The target is the SCP2 sterol-binding domain-containing protein from a Saprospiraceae bacterium.

Target sequence: METFDFLMNLPNKVNALALEGMNTCFHFDLEGEGGGQVSVIVENGKMISQSGLVGTASCIIRAQAADLKKVFKGELNPMMAILTGKLKISNQAEMLKFAKLLGWM

Starting nanobody, numbered sequentially along the chain: QVQLVESGGGLVQPGRSLRLSCAASGYGFSILKVAWYRQAPGKQRELVASIEGNGSTDYADSVKGRFTISRDNGKNTVYLQMNSLKPEDTAVYYCNVEFLDYWGQGTQVTVSS

Computed backbone of the complex, before any changes:
């Protein structure tokens, strides 16, 4: 499974209770093999993933697909990825919400 | 890093039940698809059951109606309840996180009279 496919399938992986009270949109702009553009939208306690950069993002994430895959696999610490420039984010506060949703905190 | 530990195997008579546990450590477990596989001596490893982070399940035809997979994300644990066990269920059972390719060490289940 590649990084793009993981993000597109993310609504099937997250518990709906973790989405309560959350209204946000993440744009993932991923380069390299297994990459692409994905919008992860959370509204009214429901998450959807769409191909492309849809709507207005609260947080934009740019990375090599392989590097983000390592973060998801637990092989690359997300804070280290940010510090070394492997994961570029536009909104740290919003990214923390995403990290909580994934069980990283 | 996610680490997996299987437990709950043993020797039981046909028709009895066992409950296997797959306990995880690390972060991110709650959103990961977890699957149970089994491998009998001289056979290929086969998928038994899987459960997604949102609780959706899938089963091999040979175990439908007898086995139930479940997860408790509060305990970072996935269970396989195995009822009405048959000698053909004898195998080493492994839990696996399919996307991330993490395997447990396996637990032996032996069903014999």
């Amino acid at each position: 499974m590649e990084t793009f496919d993981f993000l597109m399938n993310l609504p099937n992986k997250v518990n709906a209770l973790a989405l309560e009270g959350m209204n946000t949109c993440f744009h993932f702009d991923l380069e390299g093999e297994g990459g692409g553009q994905v919008s992860v939208i959370v509204e009214n306690g429901k998450m959807i993933s769409q191909s492309g950069l849809v709507g207005t993002a609260s947080c934009i994430i740019r990375a090599q697909a392989a590097d983000l895959k390592k973060v998801f696999k637990g092989e690359l610490n997300p804070m280290m990825a940010i510090l070394t420039g492997k994961l570029k984010i536009s909104n740290q506060a919003e990214m923390l919400k995403f990290a909580k949703l994934l069980g990283w905190m | 890093q996610v680490q997996l530990v299987e437990s709950g195997g043993g020797l039981v008579q046909p028709g009895r039940s066992l409950r296997l546990s797959c306990a995880a450590s690390g972060y991110g477990f709650s959103i990961l698809k977890v699957a149970w596989y089994r491998q009998a001596p001289g056979k290929q490893r086969e998928l038994v059951a899987s459960i997604e982070g949102n609780g959706s399940t899938d089963y091999a035809d040979s175990v439908k109606g007898r086995f139930t997979i479940s997860r408790d994300n509060g305990k970072n644990t996935v269970y396989l309840q195995m009822n009405s066990l048959k000698p053909e269920d004898t195998a080493v059972y492994y839990c696996n996180v399919e996307f991330l390719d993490y395997w447990g060490q396996g637990t032996q289940v032996t069903v014999s009279s």

All structures and binding outcomes here are computed predictions, not measurements.

## Round 1: G28W and G53D

Q: The current lead is the starting nanobody, whose pose is too uncertain to assign any contacts. Could you tell me whether G28W in CDR1 with G53D in CDR2 is likely to hurt the interaction?

A: Yes, the model suggests it does. The pose stays uncertain. Both mutations replace flexible glycines, but their effects cannot be separated.

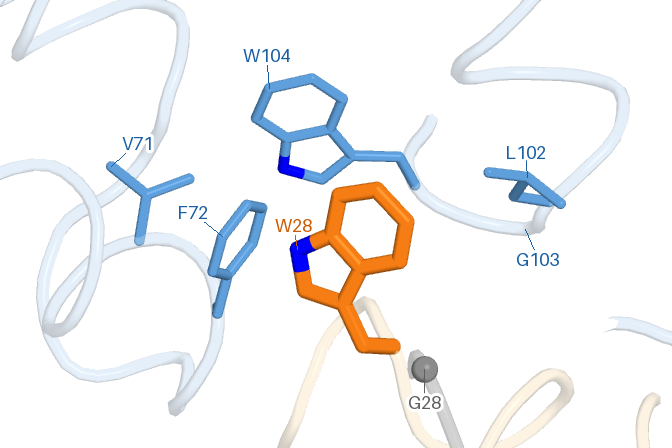
G28W near target Val71, Phe72 and Trp104, with the old side chain gray, the new one orange and target residues blue. In every panel, a dashed line is a polar contact in that particular model; the text follows the consensus of the predictions, so the two can differ.

## Round 2: K33E and L100T

Q: K33E reverses a CDR1 charge, and L100T makes a CDR3 side chain smaller and more polar. Neither original residue has a known partner. True or false: predicted binding falls below the current lead's.

A: False; it is predicted to bind about as well. Neither new residue keeps a consistent contact with the target, and neither is retained.

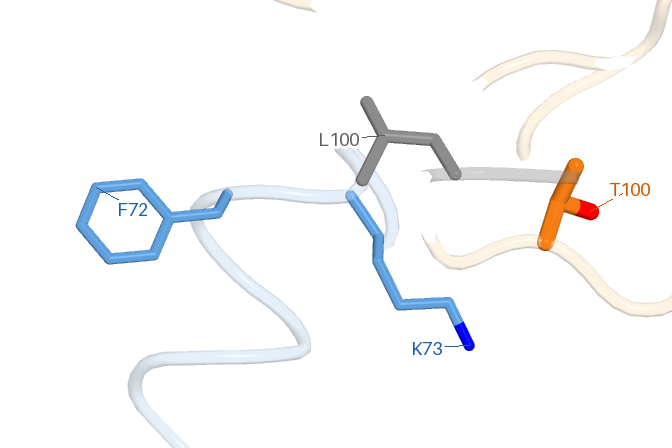
L100T beside target Phe72 and Lys73.

## Round 3: G28S

Q: I'm planning to introduce G28S, adding a small polar side chain to the still unplaced CDR1. What happens to binding?

A: Predicted binding decreases. Losing glycine's backbone freedom may carry a cost, though no dependable pose emerges to support that idea.

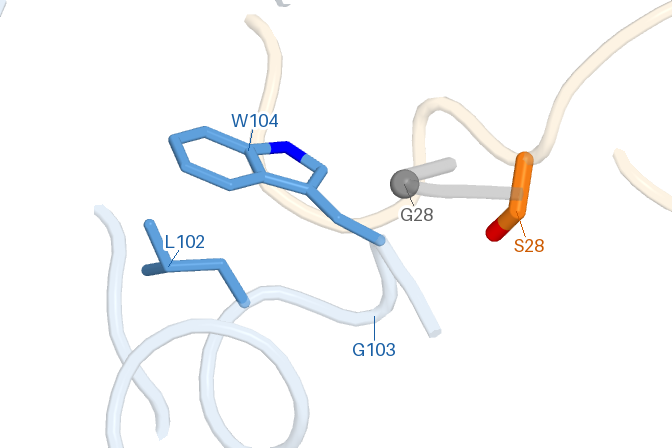
G28S near target Leu102, Gly103 and Trp104.

## Round 4: N54A and Y102H

Q: N54A removes a CDR2 amide, and Y102H puts a smaller, more polar ring in CDR3. Neither site has established contacts. What do they do to affinity?

A: They leave predicted affinity about the same. The pose remains unresolved, and the starting nanobody stays the current lead.

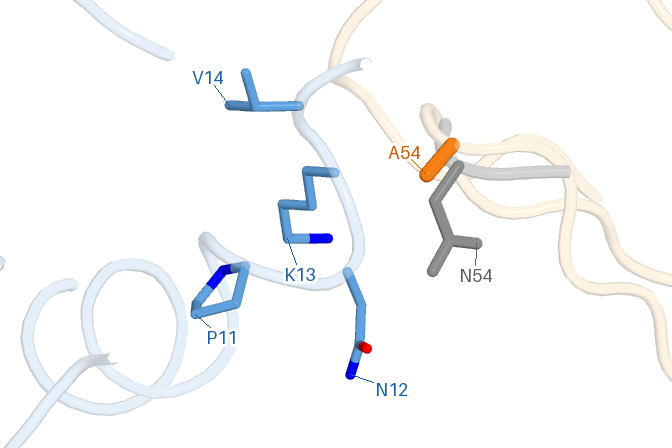
N54A near target Asn12, Lys13 and Val14.

## Round 5: G28D

Q: Is G28D, which puts a negative charge at that same unplaced CDR1 glycine, likely to hurt the interaction?

A: Yes, it probably does. Aspartate is costly to bury without a partner, but the model is too unsure to show whether that happens here.

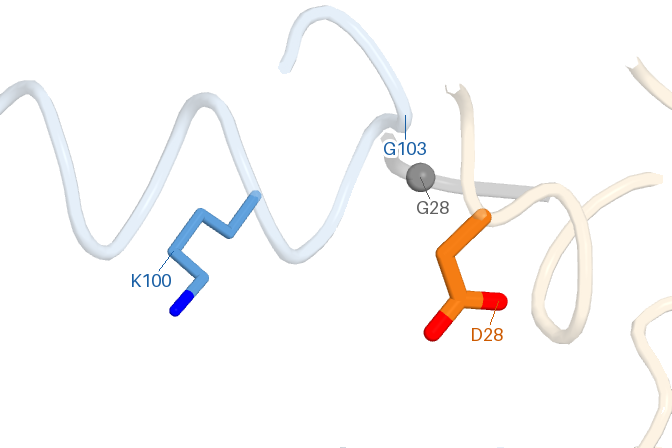
G28D near target Lys100 and Gly103, with the old binder overlaid on the new pose.

## Round 6: S30E and F99N

Q: S30E adds a charge to CDR1, and F99N swaps a CDR3 aromatic ring for an amide, both at sites without defined contacts. True or false: the model expects weaker binding.

A: True, predicted binding is weaker. Losing a hydrophobic ring could matter, but the new glutamate may equally be responsible.

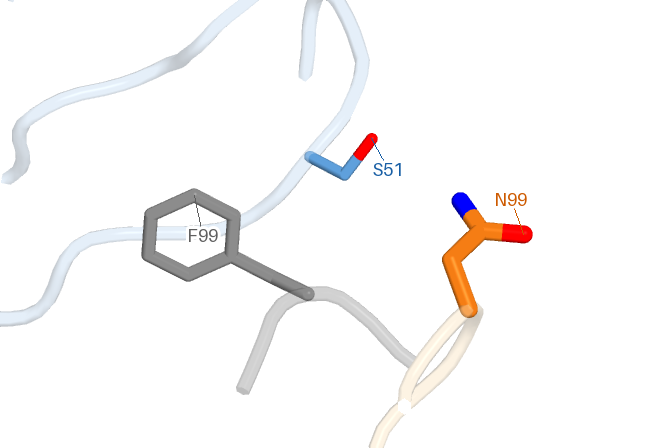
F99N near target Ser51, with the old binder overlaid on the new pose.

## Round 7: F99R and L100M

Q: Suppose I introduce F99R and L100M, giving two unplaced hydrophobic CDR3 residues flexible replacements, one of them charged. What happens to binding?

A: Computed binding decreases. The nanobody still finds no convincing position, so contacts offer no explanation.

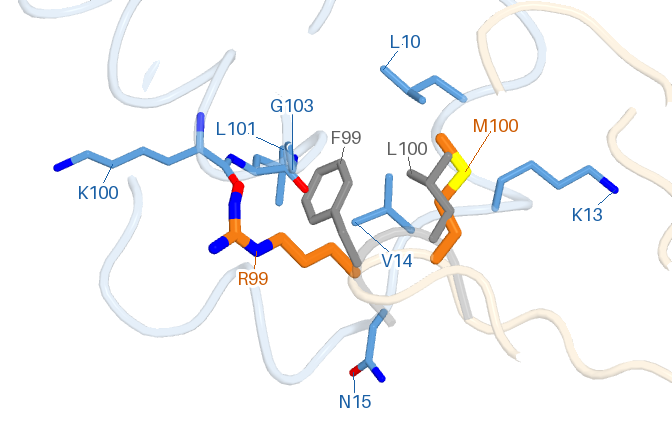
F99R and L100M near target Lys13, Val14 and Leu101, with the old binder overlaid on the new pose.

## Round 8: Y27L and G53Y

Q: Y27L takes a ring out of CDR1, while G53Y adds one to CDR2. With neither site's partners known, what does this do to affinity?

A: It reduces predicted affinity. The pose is again unreliable, and either mutation could account for the drop.

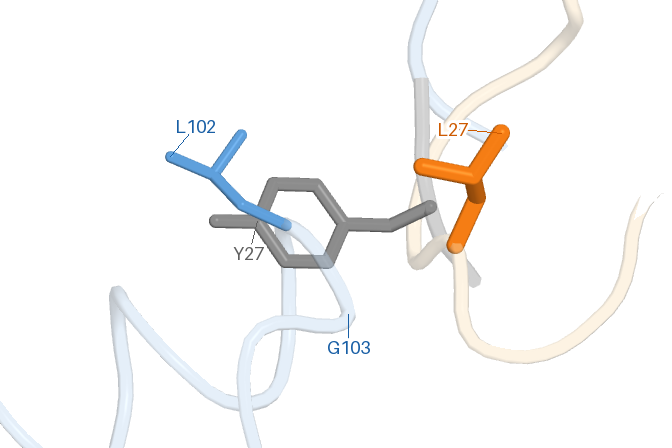
Y27L near target Leu102 and Gly103, with the old binder overlaid on the new pose.

## Round 9: E52D and N54H

Q: E52D shortens an acidic side chain, and N54H replaces an amide with a ring, both in the unplaced CDR2. Are they likely to hurt the interaction?

A: Yes, they probably do. Keeping a charge does not preserve its reach, although no trustworthy contacts tie the loss to that.

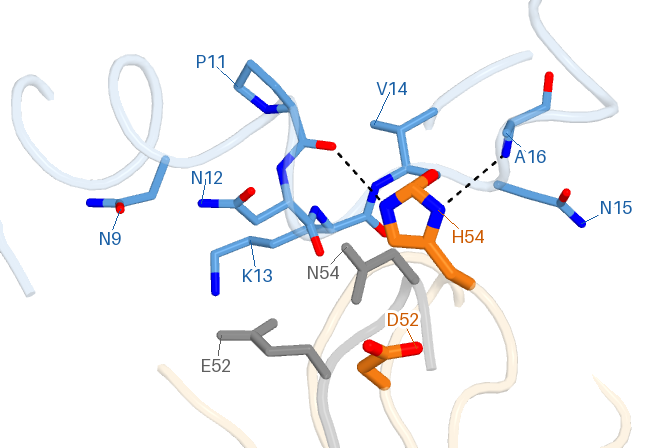
N54H and E52D near target Asn12, Lys13 and Asn15.

## Round 10: G53W and F99V

Q: G53W adds bulk to CDR2, and F99V removes bulk from CDR3, at sites with no assigned partners. True or false: predicted binding falls short of the current lead's.

A: True, the model expects poorer binding. Valine keeps binder position 99 hydrophobic, yet the pair yields no settled pose.

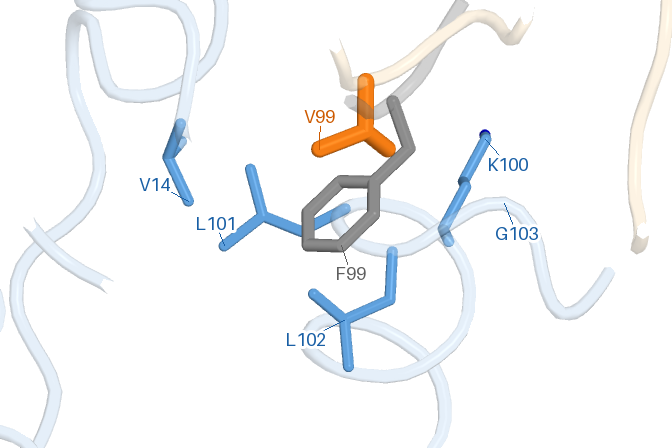
F99V near target Val14, Leu101 and Leu102, with the old binder overlaid on the new pose.

## Round 11: I31V and F99L

Q: I'm planning I31V in CDR1 and F99L in CDR3, trimming two hydrophobic residues whose contacts are unknown. What happens to binding?

A: Predicted binding decreases, and the pose stays doubtful. Every pair that replaces binder Phe99 has fared worse so far, hinting that its ring is useful.

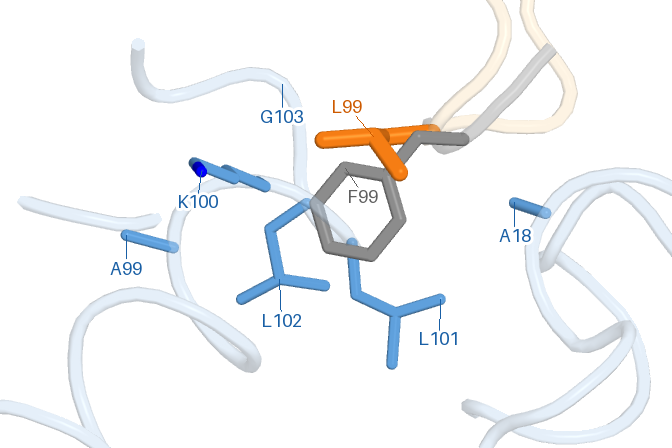
F99L near target Ala18, Leu101 and Leu102, with the old binder overlaid on the new pose.

## Round 12: Y27N and G53L

Q: What do Y27N, a small polar replacement in CDR1, and G53L, a hydrophobic one in CDR2, do to affinity? Neither site has reliable contacts.

A: They reduce predicted affinity, with no clear pose. Binder Gly53 may tolerate side chains poorly, though it has never been changed alone.

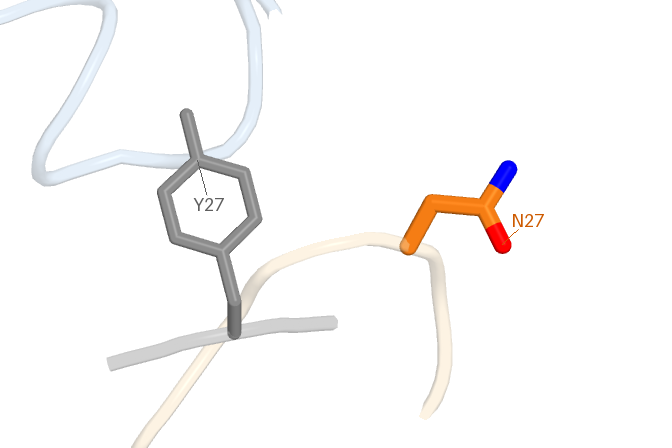
Y27N, with the old binder overlaid on the new pose and no target residue close enough to draw.

## Round 13: Y102K

Q: Is Y102K, which replaces the unplaced tyrosine ending CDR3 with a long, positive side chain, likely to hurt the interaction?

A: Yes, it likely does. Repulsion from a target lysine is conceivable, but the pose is too uncertain to establish it.

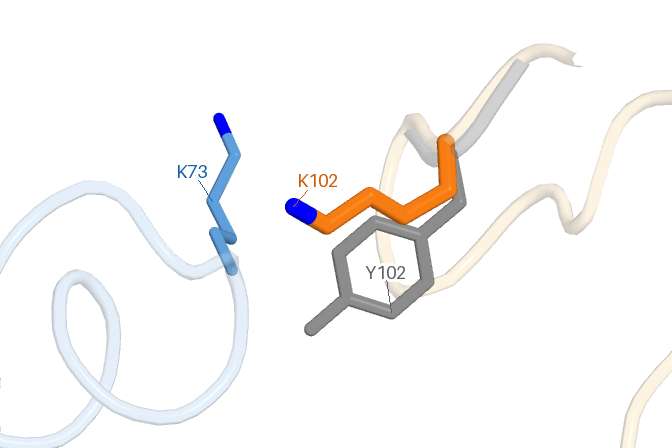
Y102K near target Lys73, with the old binder overlaid on the new pose.

## Round 14: G28R and G53S

Q: G28R and G53S give two glycines without known partners a charged and a small polar side chain, respectively. True or false: predicted binding weakens.

A: True, the model has it binding less well. No credible contacts explain why, and the starting nanobody remains the current lead.

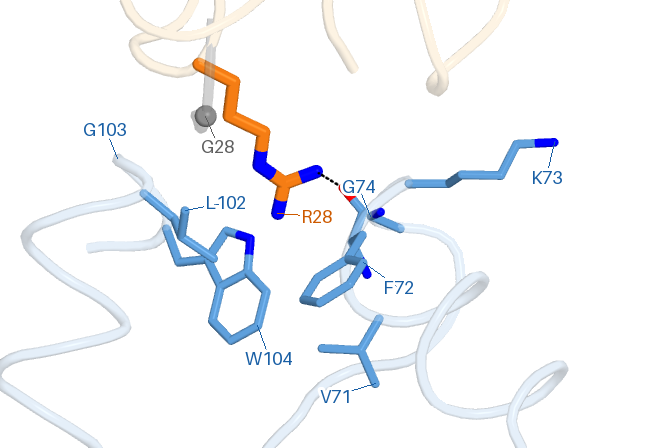
G28R near target Phe72, Lys73 and Trp104.

## Round 15: Y102V

Q: Suppose I introduce Y102V, putting a compact hydrophobic residue in place of that unplaced CDR3 tyrosine. What happens to binding?

A: Predicted binding increases, and this becomes the current lead. The model now positions the nanobody, with its Val102 just grazing target Lys73. So light a contact hardly explains the gain. Valine may instead help CDR3 settle in a way that tyrosine, histidine and lysine do not.

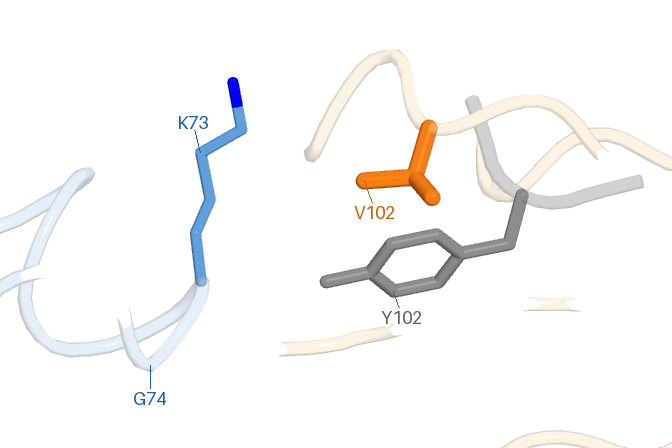
Y102V beside target Lys73 and Gly74.

## Round 16: Y27Q and L100V

Q: In the current lead, binder Tyr27 hydrogen-bonds to the backbone of target Val71 and rests against Trp104. Binder Leu100 lies against target Phe72 and Lys73. What do Y27Q and L100V do to affinity?

A: They raise predicted affinity, and both pass into the new current lead. Binder Gln27 keeps the Trp104 contact but loses the hydrogen bond, while Val100 keeps both of leucine's partners. Elsewhere, binder Glu98 gains a salt bridge with target Lys13. A small shift in fit may be responsible, but neither mutation can take the credit alone.

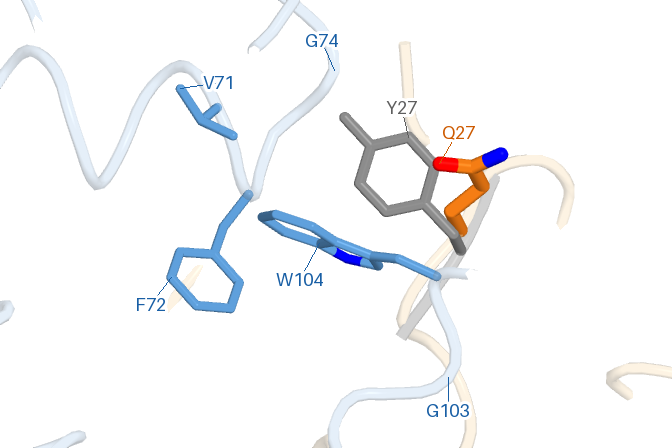
Y27Q near target Val71, Phe72 and Trp104.

## Round 17: L32I

Q: Binder Leu32 in CDR1 sits against target Phe6. Is its isomer, introduced by L32I, likely to hurt the interaction?

A: Yes, predicted binding drops and the pose becomes uncertain, so Leu32 stays. Isoleucine branches closer to the backbone, which may disturb the loop or spoil the fit against Phe6.

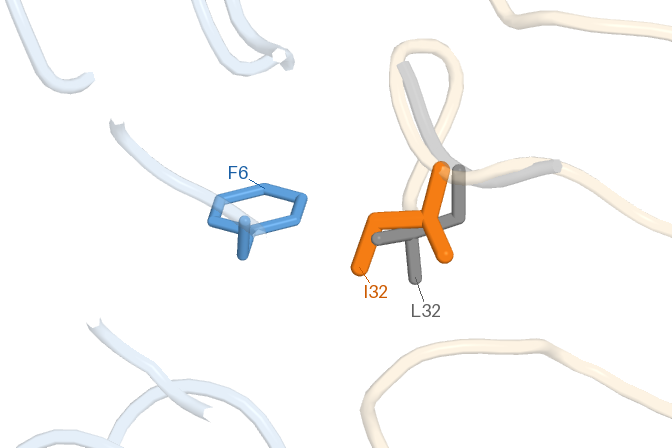
L32I beside target Phe6.

## Round 18: Q27Y and G28F

Q: Binder Gln27 leans on target Trp104, while Gly28 only brushes target Leu102, Gly103 and Trp104. True or false: with Q27Y and G28F, the nanobody is predicted to bind less well than the current lead.

A: False; it is predicted to bind far better, and both mutations are kept. The restored Tyr27 meets target Trp104 and Met105. Phe28 nestles against target Val71, Phe72, Leu102 and Trp104, and forms a backbone-to-backbone hydrogen bond with Gly103. Binder Val102 now presses on target Lys73, while binder Glu98 loses its contact with Met1 and its salt bridge to Lys13.

Filling a hydrophobic patch that glycine leaves open plausibly outweighs those losses, though the two mutations are not tested separately. Bulk alone may not suffice, since the pair containing G28W fared worse. Tryptophan may be too large, but it also came with G53D and a different lead.

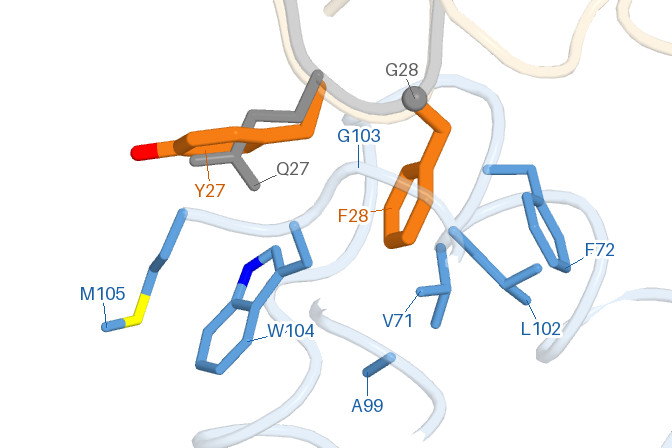
G28F and Q27Y among target Val71, Phe72, Leu102, Trp104 and Met105.

## What this target wants

The best design comes from round 18 and carries G28F, L100V and Y102V. It is predicted to bind far better than the start, with moderate confidence in its interface.

Final sequence: QVQLVESGGGLVQPGRSLRLSCAASGYFFSILKVAWYRQAPGKQRELVASIEGNGSTDYADSVKGRFTISRDNGKNTVYLQMNSLKPEDTAVYYCNVEFVDVWGQGTQVTVSS

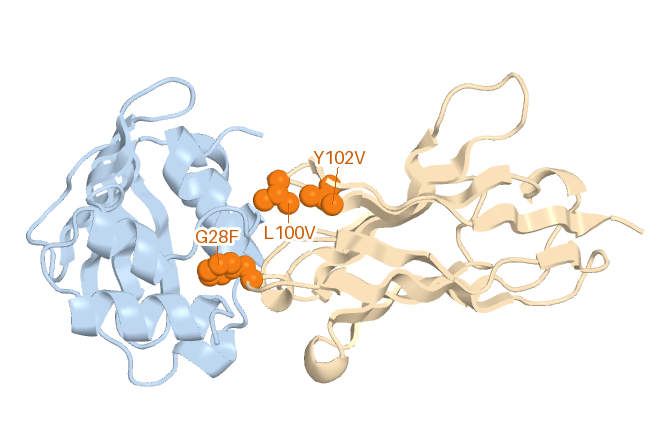
The final complex, with the target pale blue, the binder pale orange and side chains that differ from the start as orange spheres.

The predictions favor a largely hydrophobic interface. In CDR1, that means aromatic Tyr27 and Phe28 against the target patch around Phe72 and Trp104. Binder Ile31 adds nonpolar contacts with target Phe6, Lys13, Val14 and Leu102, and binder Leu32 also covers Phe6.

In CDR3, they favor keeping the ring of Phe99, which touches target Met1, Glu2, Thr3, Phe6, Lys69 and Phe72, with a backbone hydrogen bond to Lys69. Compact valines at binder positions 100 and 102 suit the surface around target Lys73.

Polar contacts complete the modelled interface. Binder Glu52 forms a salt bridge with target Lys13, and Asn54 hydrogen-bonds to the backbone of target Asn12 and Lys13. Framework Gln1 and Val2 make backbone hydrogen bonds with target Gly74 and Lys73, respectively.

The predictions disfavor serine or aspartate at binder position 28, isoleucine at 32 and lysine at 102. Replacing binder Gly53 or Phe99 also looks unpromising, although that evidence comes only from paired mutations in designs with uncertain poses.